# Design review: a minibinder against a Bacillota LysM domain protein

The target is a LysM domain protein from Bacillota, and the sequence used here may be a single domain of it.

Target sequence: MTNLRFKEYVFRHNPARLKVSRCQKVSRSCCYGVGEHLQLLGNGLTVVEGEGELFGVDALEQFCALQKLAGQGAGLLSGAGLEPMQAVLEEVEMVGVGGQELVEYRVRFVEERKAKGWS

The site spans a helix and a neighboring strand, with hydrophobic side chains bordered by charged ones. The binder is a 69-residue minibinder that meets it with two helices.

Starting binder: HNNSSEESAELQKEMKELIKQFLKFQKKRRKRRRSGGDDDGDEEEYYKEKQKMLKKMEKLIKKMRKAAQ

Computed backbone of the complex, before any changes:
């Protein structure tokens, strides 16, 4: 499994939790015989949420570097078993610190999809 | 006249206080967003202040590394 990467930032340890969610639009249609039949009408955006720790003498530097990427434009999110996607790092939070070389964090990535074939 | 050992201890104390302020700062923003509505002007000021604190952290990290050499 490759390490999680966003733009030039590489997580030295993958997040302890990585949750991939999709917000999909669903319509209902009546099916003969069974009732409702769900149909996907379009692609929802992928949201990737991670929780973990940064370790080492430079843990705070790792956090600051990650935080600098928040609120800037989209970039390539890949690794950690994810299909590569263009995403915005929407939010980075410091959850806490433990000892001198540990920073606990949360991240939230949201897919940025340029309208291709949908314009 | 401080030596590098005493300077390093003071820098660690400053970093600890700055981290405490940063955690408190993040917690305040979470409380203000409870209604679900957003004030975009407040969000930009929040982000700007957050970046200011992060720059202070980076500067302090650099000082701590120099003191350890």
């Amino acid at each position: 499994m490759t390490n999680l990467r966003f733009k030039e930032y590489v997580f030295r340890h993958n997040p302890a939790r990585l949750k991939v969610s999709r917000c999909q639009k669903v319509s209902r249609s009546c099916c003969y015989g069974v009732g409702e039949h769900l149909q996907l009408l379009g692609n929802g955006l992928t949201v990737v949420e991670g929780e973990g720790e940064l370790f080492g003498v430079d843990a705070l530097e790792q956090f600051c570097a990650l935080q600098k990427l928040a609120g800037q434009g989209a970039g390539l999110l890949s690794g950690a078993g994810l299909e590569p996607m263009q995403a915005v790092l929407e939010e980075v939070e410091m959850v806490g610190v433990g000892g001198q070389e540990l920073v606990e964090y949360r991240v939230r990535f949201v897919e940025e999809r340029k309208a291709k074939g949908w314009s | 006249h401080n030596n590098s050992s005493e300077e390093s201890a003071e820098l660690q104390k400053e970093m600890k206080e700055l981290i405490k302020q940063f955690l408190k700062f993040q917690k305040k923003r979470r409380k203000r967003r409870r209604s679900g509505g957003d004030d975009d002007g407040d969000e930009e000021e929040y982000y700007k202040e957050k970046q200011k604190m992060l720059k202070k952290m980076e500067k302090l990290i650099k000082k701590m590394r120099k003191a350890a050499q």

All structures and changes in binding described here come from computation, not experiment.

On binder helix 1, M15, I19, F22 and L23 cover the target's L60, F63, M94, G96 and V97, while Q26 and R30 lie against target E93. On binder helix 2, K50, L54, M57, E58, I61 and R65 follow the target helix. Each design adds mutations to the template, meaning the best binder so far.

## I19->V/F22->V/Y47->D

This design's predicted affinity is lower than the starting template's. Binder V19 keeps target V97 but no longer reaches target L60, and V22 loses the phenyl ring's packing against target F63 and M94. D47 gives up only a marginal contact. The smaller side chains probably leave the hydrophobic patch underfilled.

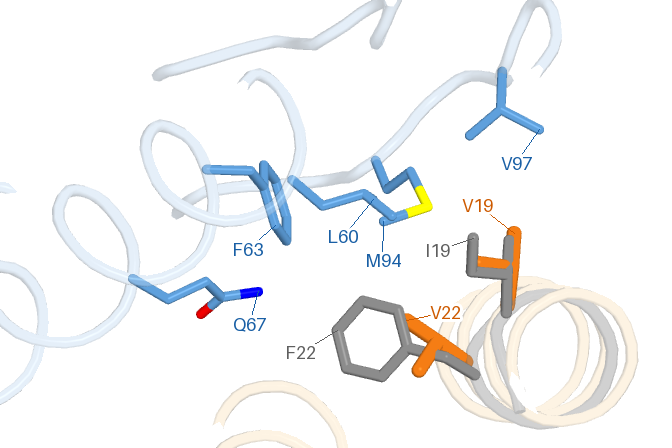
I19->V/F22->V beside target L60, F63, M94 and V97, with old side chains in gray, new ones in orange and target residues in blue. These views use one predicted model apiece and draw its polar contacts as dashes; a bond that most other predictions lack is treated as absent in the text.

## L23->Q/M57->E

Adding L23->Q/M57->E is expected to make binding far weaker. In the template, L23 rests on target M94 and G96, and M57 on target C64. The design has no reliable bound structure, plausibly because burying an amide and a charge on these surfaces is costly.

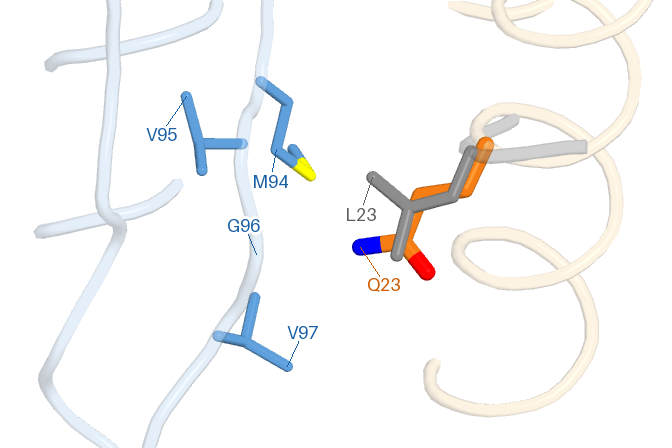
L23->Q, overlaid on the template's pose, near target M94, V95, G96 and V97.

## Y47->R/K50->E/Q51->S

The prediction is that these mutations weaken binding. Binder E50 still hydrogen-bonds to target Q67, but loses lysine's packing there and its bond to the target V92 backbone. Glutamate cannot donate to a backbone carbonyl, which may contribute. Binder positions 47 and 51 also lose their faint contacts.

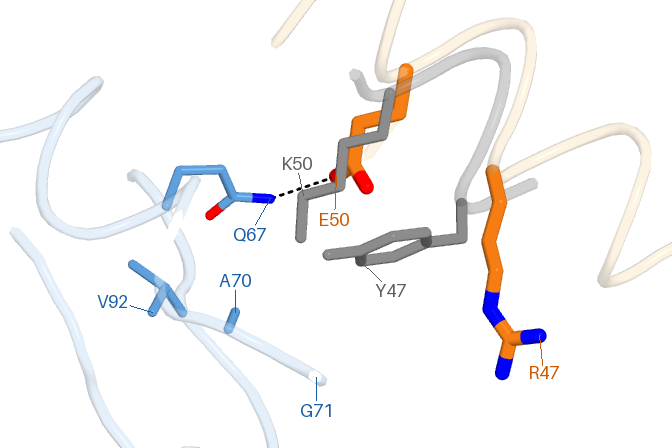
K50->E/Y47->R with target Q67, A70, G71 and V92.

## L54->F/E58->L

In the model, L54->F/E58->L is unfavorable to binding. Binder F54 leaves target F63 and lies on target C64, Q67 and K68. L58 still touches target C64 but cannot form the salt bridge to target K68. That loss may outweigh the new packing, including that of binder R65 on target E61.

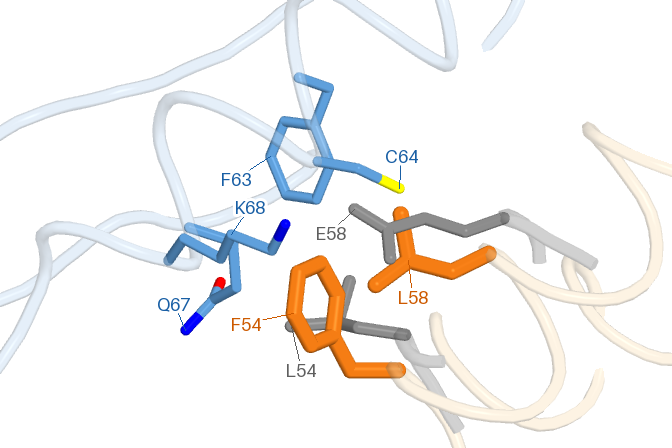
L54->F/E58->L with target F63, C64, Q67 and K68.

## I19->V/Y47->W/K50->R/R65->A

Computed affinity for this design is far below the template's. It cannot be placed on the target with confidence, so only the old contacts offer clues. Alanine removes binder R65's salt bridge to target E61, valine shortens the reach toward target L60, and arginine may not reproduce K50's hydrogen bonds.

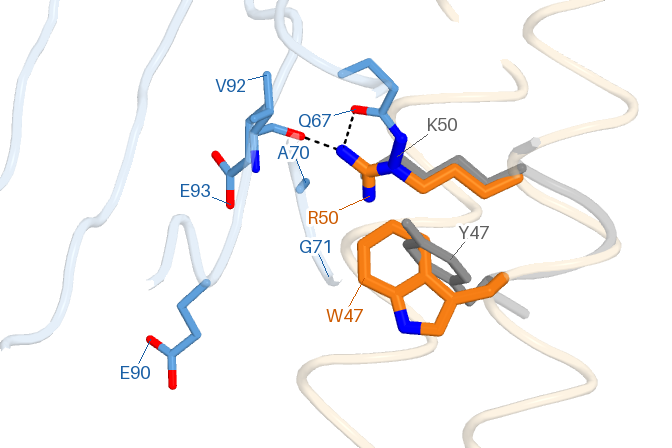
K50->R/Y47->W with target Q67, A70, G71, E90 and V92.

## F22->Y/L54->K/E58->Q

These mutations should, by prediction, make binding much weaker. No dependable complex emerges. Binder F22 and L54 both pack against target F63 in the template, so a hydroxyl and a charge are probably unwelcome there. Q58 also lacks the charge that pairs with target K68.

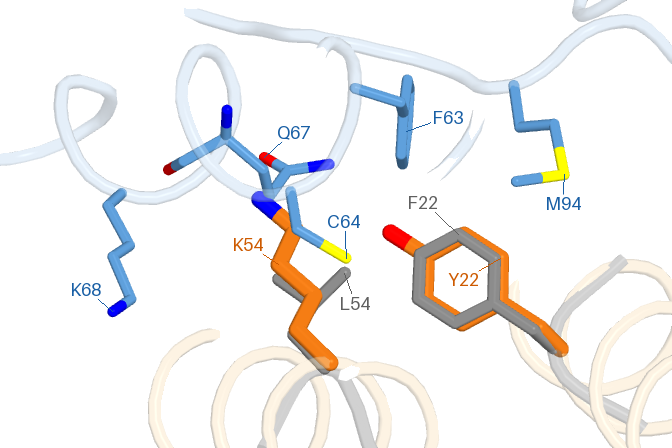
F22->Y/L54->K, overlaid on the template's pose, near target F63, C64, Q67 and M94.

## Y47->L/Q51->M/L54->P/I61->V

This set is predicted to weaken binding greatly, and the binder's placement becomes uncertain. Proline likely distorts helix 2 just where L54 meets target F63 and Q67. V61 also trims a side chain that covers target L60 and E61.

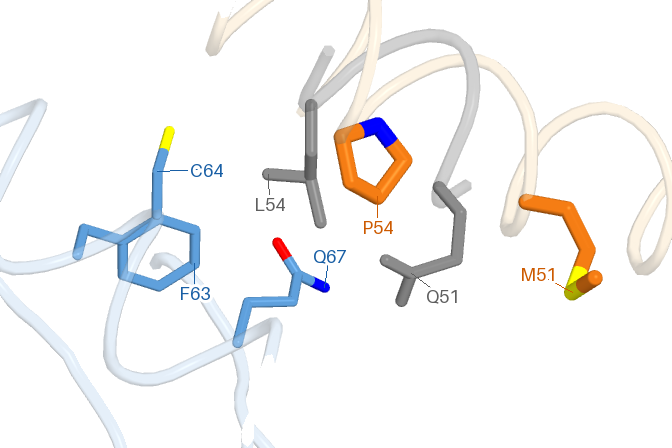
L54->P/Q51->M with target F63, C64 and Q67.

## H1->S/Q51->N

H1->S/Q51->N seems roughly inconsequential for predicted binding. Binder position 1 has no lasting contact in either form, and Q51 only grazes target Q67, so N51 has little to lose. The starting binder remains the template.

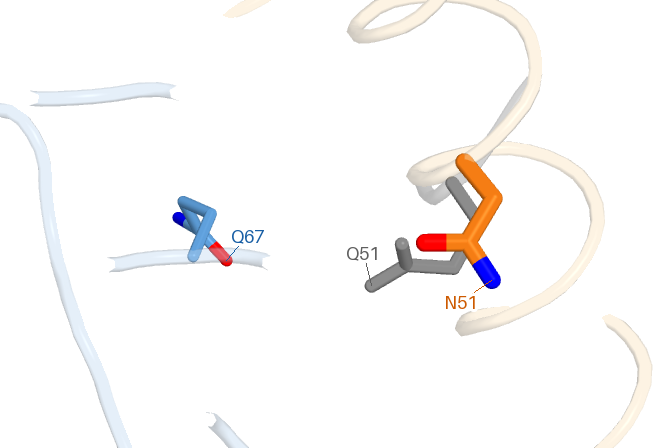
Q51->N beside target Q67.

## L23->Q/I61->H

The modelled affinity of this design is much lower than the template's, with no trustworthy bound arrangement. Binder L23 covers target M94 and G96, and binder I61 covers target L60 and E61. More polar replacements presumably compromise packing on both binder helices at once.

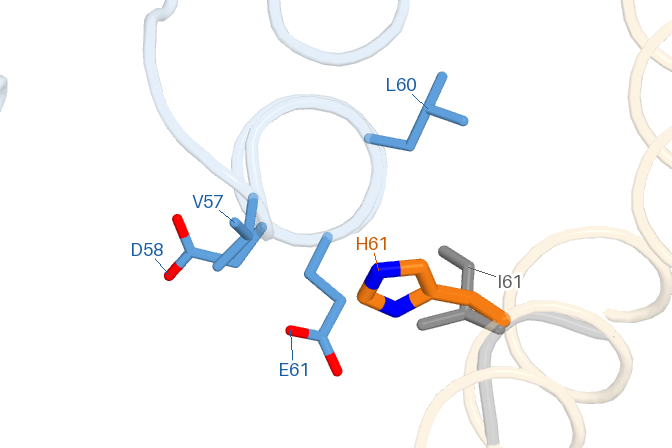
I61->H, overlaid on the template's pose, near target V57, D58, L60 and E61.

## K13->A/L54->V

Adding K13->A/L54->V is expected to tighten binding. Binder V54 trades target F63 for target C64 and K68 while keeping target Q67, and binder Y47 gains a hydrogen bond to the target E90 backbone. The compact valine may let helix 2 settle more favorably. Binder position 13 makes no steady contact, but alanine could stabilize its helix, so the credit cannot be divided. This design becomes the template.

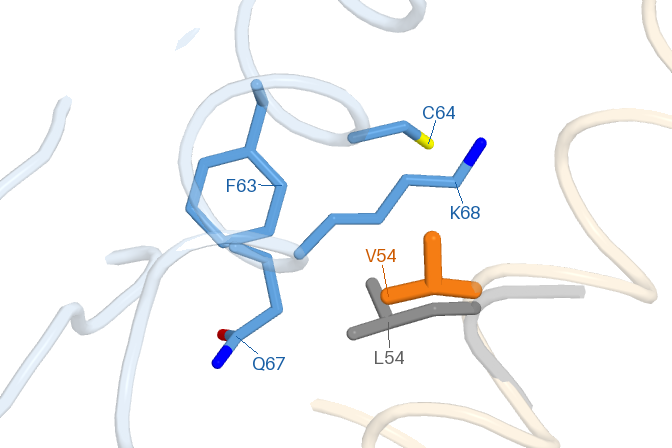
L54->V with target F63, C64, Q67 and K68.

## M15->W/L23->R/K50->N/R65->K

The prediction is that this combination sharply weakens binding. Binder R23 swaps packing on target M94 for hydrogen bonds to the strand's backbone, and N50 bonds only to the target Q67 backbone, losing target V92. W15 adds target M94 and K65 keeps the salt bridge, but binder I19 leaves target L60 and Y47 loses its backbone bond. The interface appears to shift into a poorer fit.

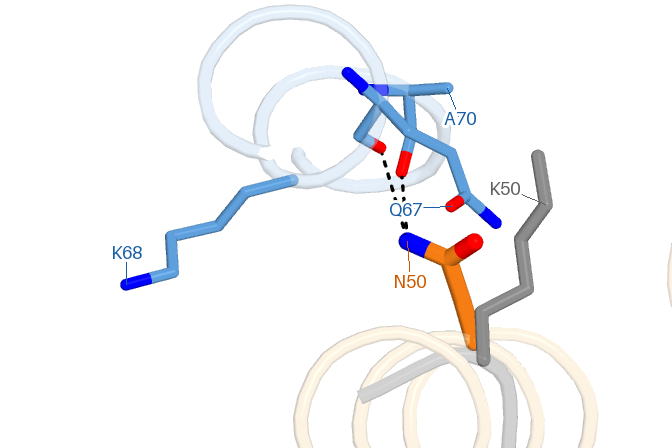
K50->N, with the template overlaid on the new pose, near target Q67, K68 and A70.

## L23->V/R30->L/E58->F

Placed in the template, these mutations are computed to be strongly unfavorable. Binder V23 still touches target M94, L30 packs against target E91 and E93, and F58 spreads over target E61, C64 and K68. However, the salt bridges from R30 to target E93 and from E58 to target K68 disappear. Covering charges with nonpolar groups probably costs more than binder Y46 and K50 recover through new polar links to target E91.

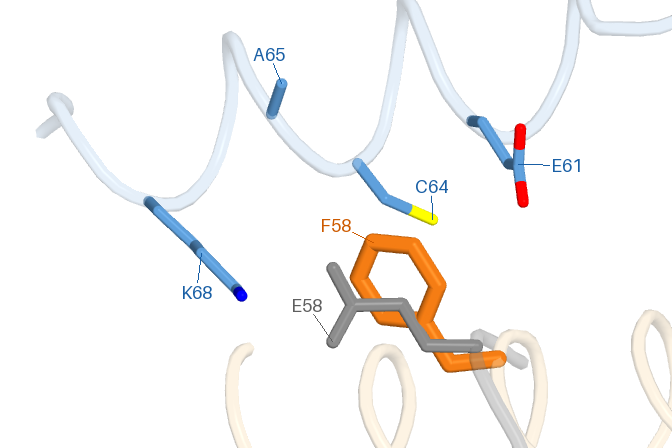
E58->F with target E61, C64, A65 and K68.

## M15->W/L23->Y/K50->Q/M57->I

Predicted affinity falls far below the template's. Binder W15, Y23 and I57 keep their predecessors' partners, while Q50 holds target Q67 but loses the target V92 backbone. Binder I19 moves off target L60 and V97 onto target M94. Both designs containing W15 pull I19 from target L60, suggesting crowding, though neither isolates the tryptophan.

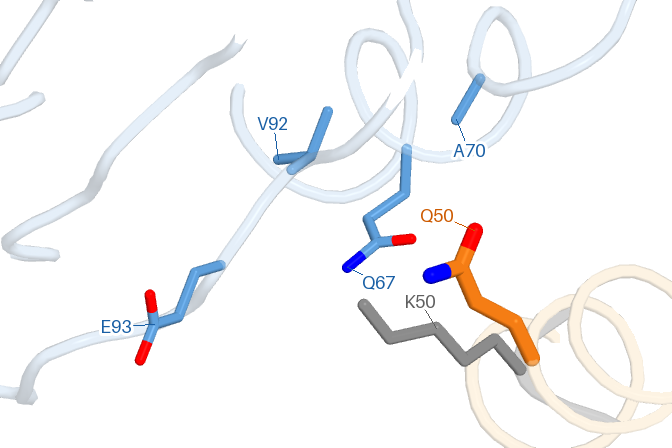
K50->Q with target Q67, A70, V92 and E93.

## L23->F/K50->S/M57->F/M64->I

Adding this set should leave modelled binding about the same. Binder F23 extends across target M94, V95 and G96, F57 stays on target C64, and I64, like the methionine, only brushes target Q100. S50 touches target Q67 without lysine's hydrogen bonds. Gains and losses may cancel, and the template is unchanged.

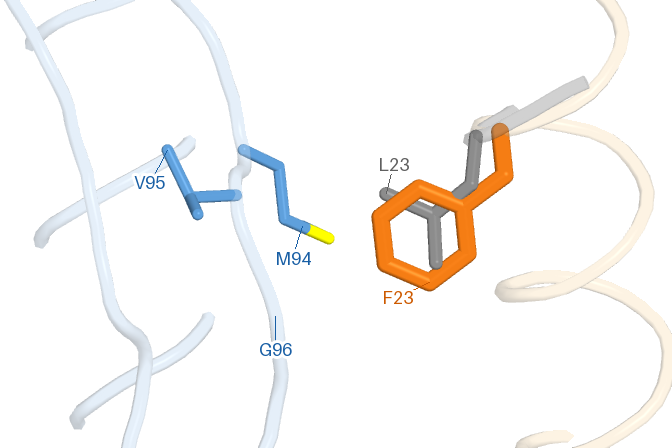
L23->F with target M94, V95 and G96.

## L23->M/R30->K/Y47->F/Q51->N

These mutations are predicted to strengthen binding. Flexible, nonpolar M23 reaches target G96 as well as M94, and K30 preserves the salt bridge to target E93. F47 stays on target A70 and G71, although binder positions 47 and 51 both lose hydrogen bonds to the target backbone. Binder F22 gains target Q67, and Y46 packs and hydrogen-bonds with target E91 as binder R33 loses its salt bridge there. Better overall packing is a plausible cause. This design becomes the template.

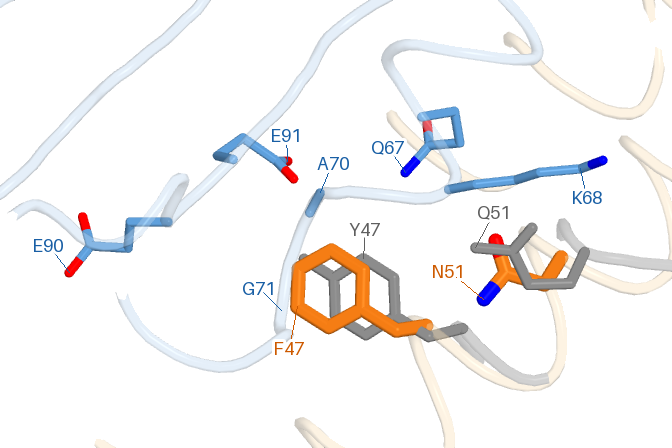
Y47->F/Q51->N with target Q67, K68, A70, G71, E90 and E91.

## K50->S/V54->I/I61->F

In the model, this combination is highly unfavorable to binding. Binder S50 loses lysine's links to target Q67, E91 and V92. I54 adds target F63 and F61 adds target C64, yet binder M23 leaves target G96 and Y46 leaves target E91. Since an earlier design tolerates S50, the extra bulk may be responsible, or lysine may matter more in this template.

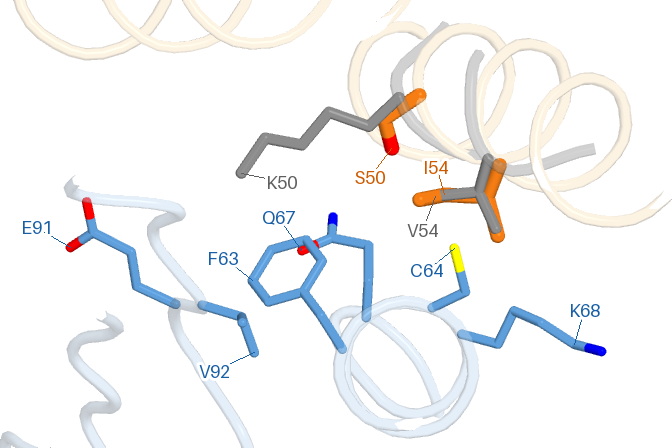
V54->I/K50->S with target F63, C64, Q67, K68, E91 and V92.

## Q12->K/K27->R/M64->Q

This design's computed affinity is higher than the template's. Binder Q64 hydrogen-bonds to target Q100, where methionine has no stable contact, and binder M15 now packs against the same residue. Neither K12 nor R27 steadily touches the target. The amide pairing is the most visible explanation, although it is not tested alone. All three mutations are kept.

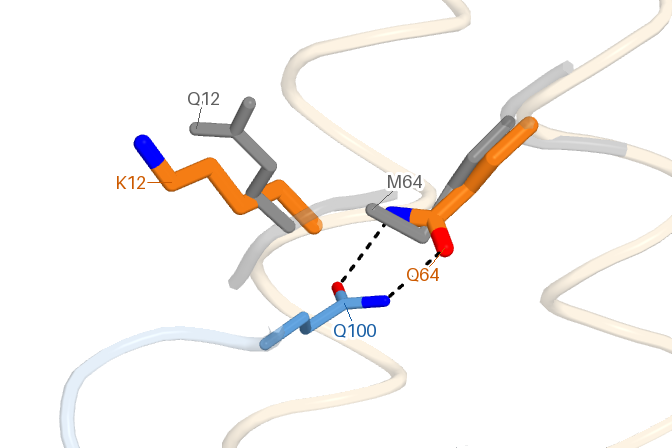
M64->Q/Q12->K beside target Q100.

## The resulting binder

The last design is the best overall, carrying Q12->K/K13->A/L23->M/K27->R/R30->K/Y47->F/Q51->N/L54->V/M64->Q. It is predicted to bind far better than the starting binder, and its interface is modelled with confidence.

Final sequence: HNNSSEESAELKAEMKELIKQFMKFQRKRKKRRRSGGDDDGDEEEYFKEKNKMVKKMEKLIKKQRKAAQ

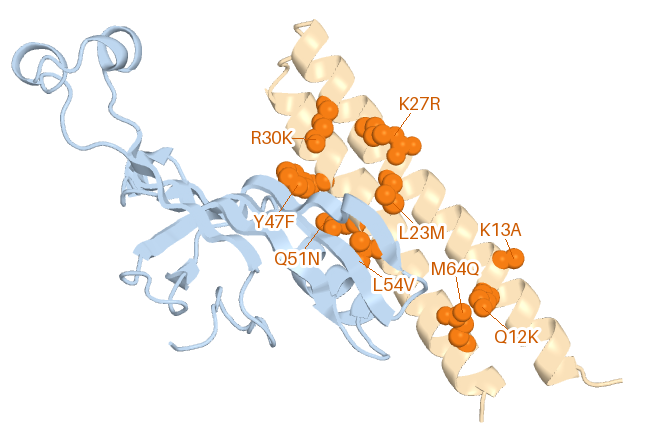
The final complex, with the target in pale blue, the binder in pale orange and side chains that differ from the start as orange spheres.

## What this target wants from a binder

The predictions favor a nonpolar center with closely fitted side chains. On binder helix 1, M15, I19, F22 and M23 cover target L60, F63, M94 and V97, with leucine or phenylalanine also accommodated at binder position 23. On helix 2, F47 rests on target A70 and G71, while compact V54, M57 and I61 follow the target helix.

Around that center, they favor matched polar partners. Binder K30, E58 and R65 pair with target E93, K68 and E61, respectively. Binder Q26 hydrogen-bonds to the target M94 backbone, Y46 to target E91, and Q64 to target Q100. The long lysine at binder position 50 joins the target's helix and strand through Q67, E91 and V92, and no design replacing it improves predicted binding.

Because the mutations come in groups, warnings about single positions are inferences. The predictions disfavor designs that shrink binder I19 or F22, put strongly polar groups at binder positions 23, 54, 57 or 61, place proline in helix 2, or remove the bordering salt bridges of binder E58 and R65. Designs with extra bulk at binder positions 15, 54 or 61 also fare worse, even when the larger side chain touches more of the target.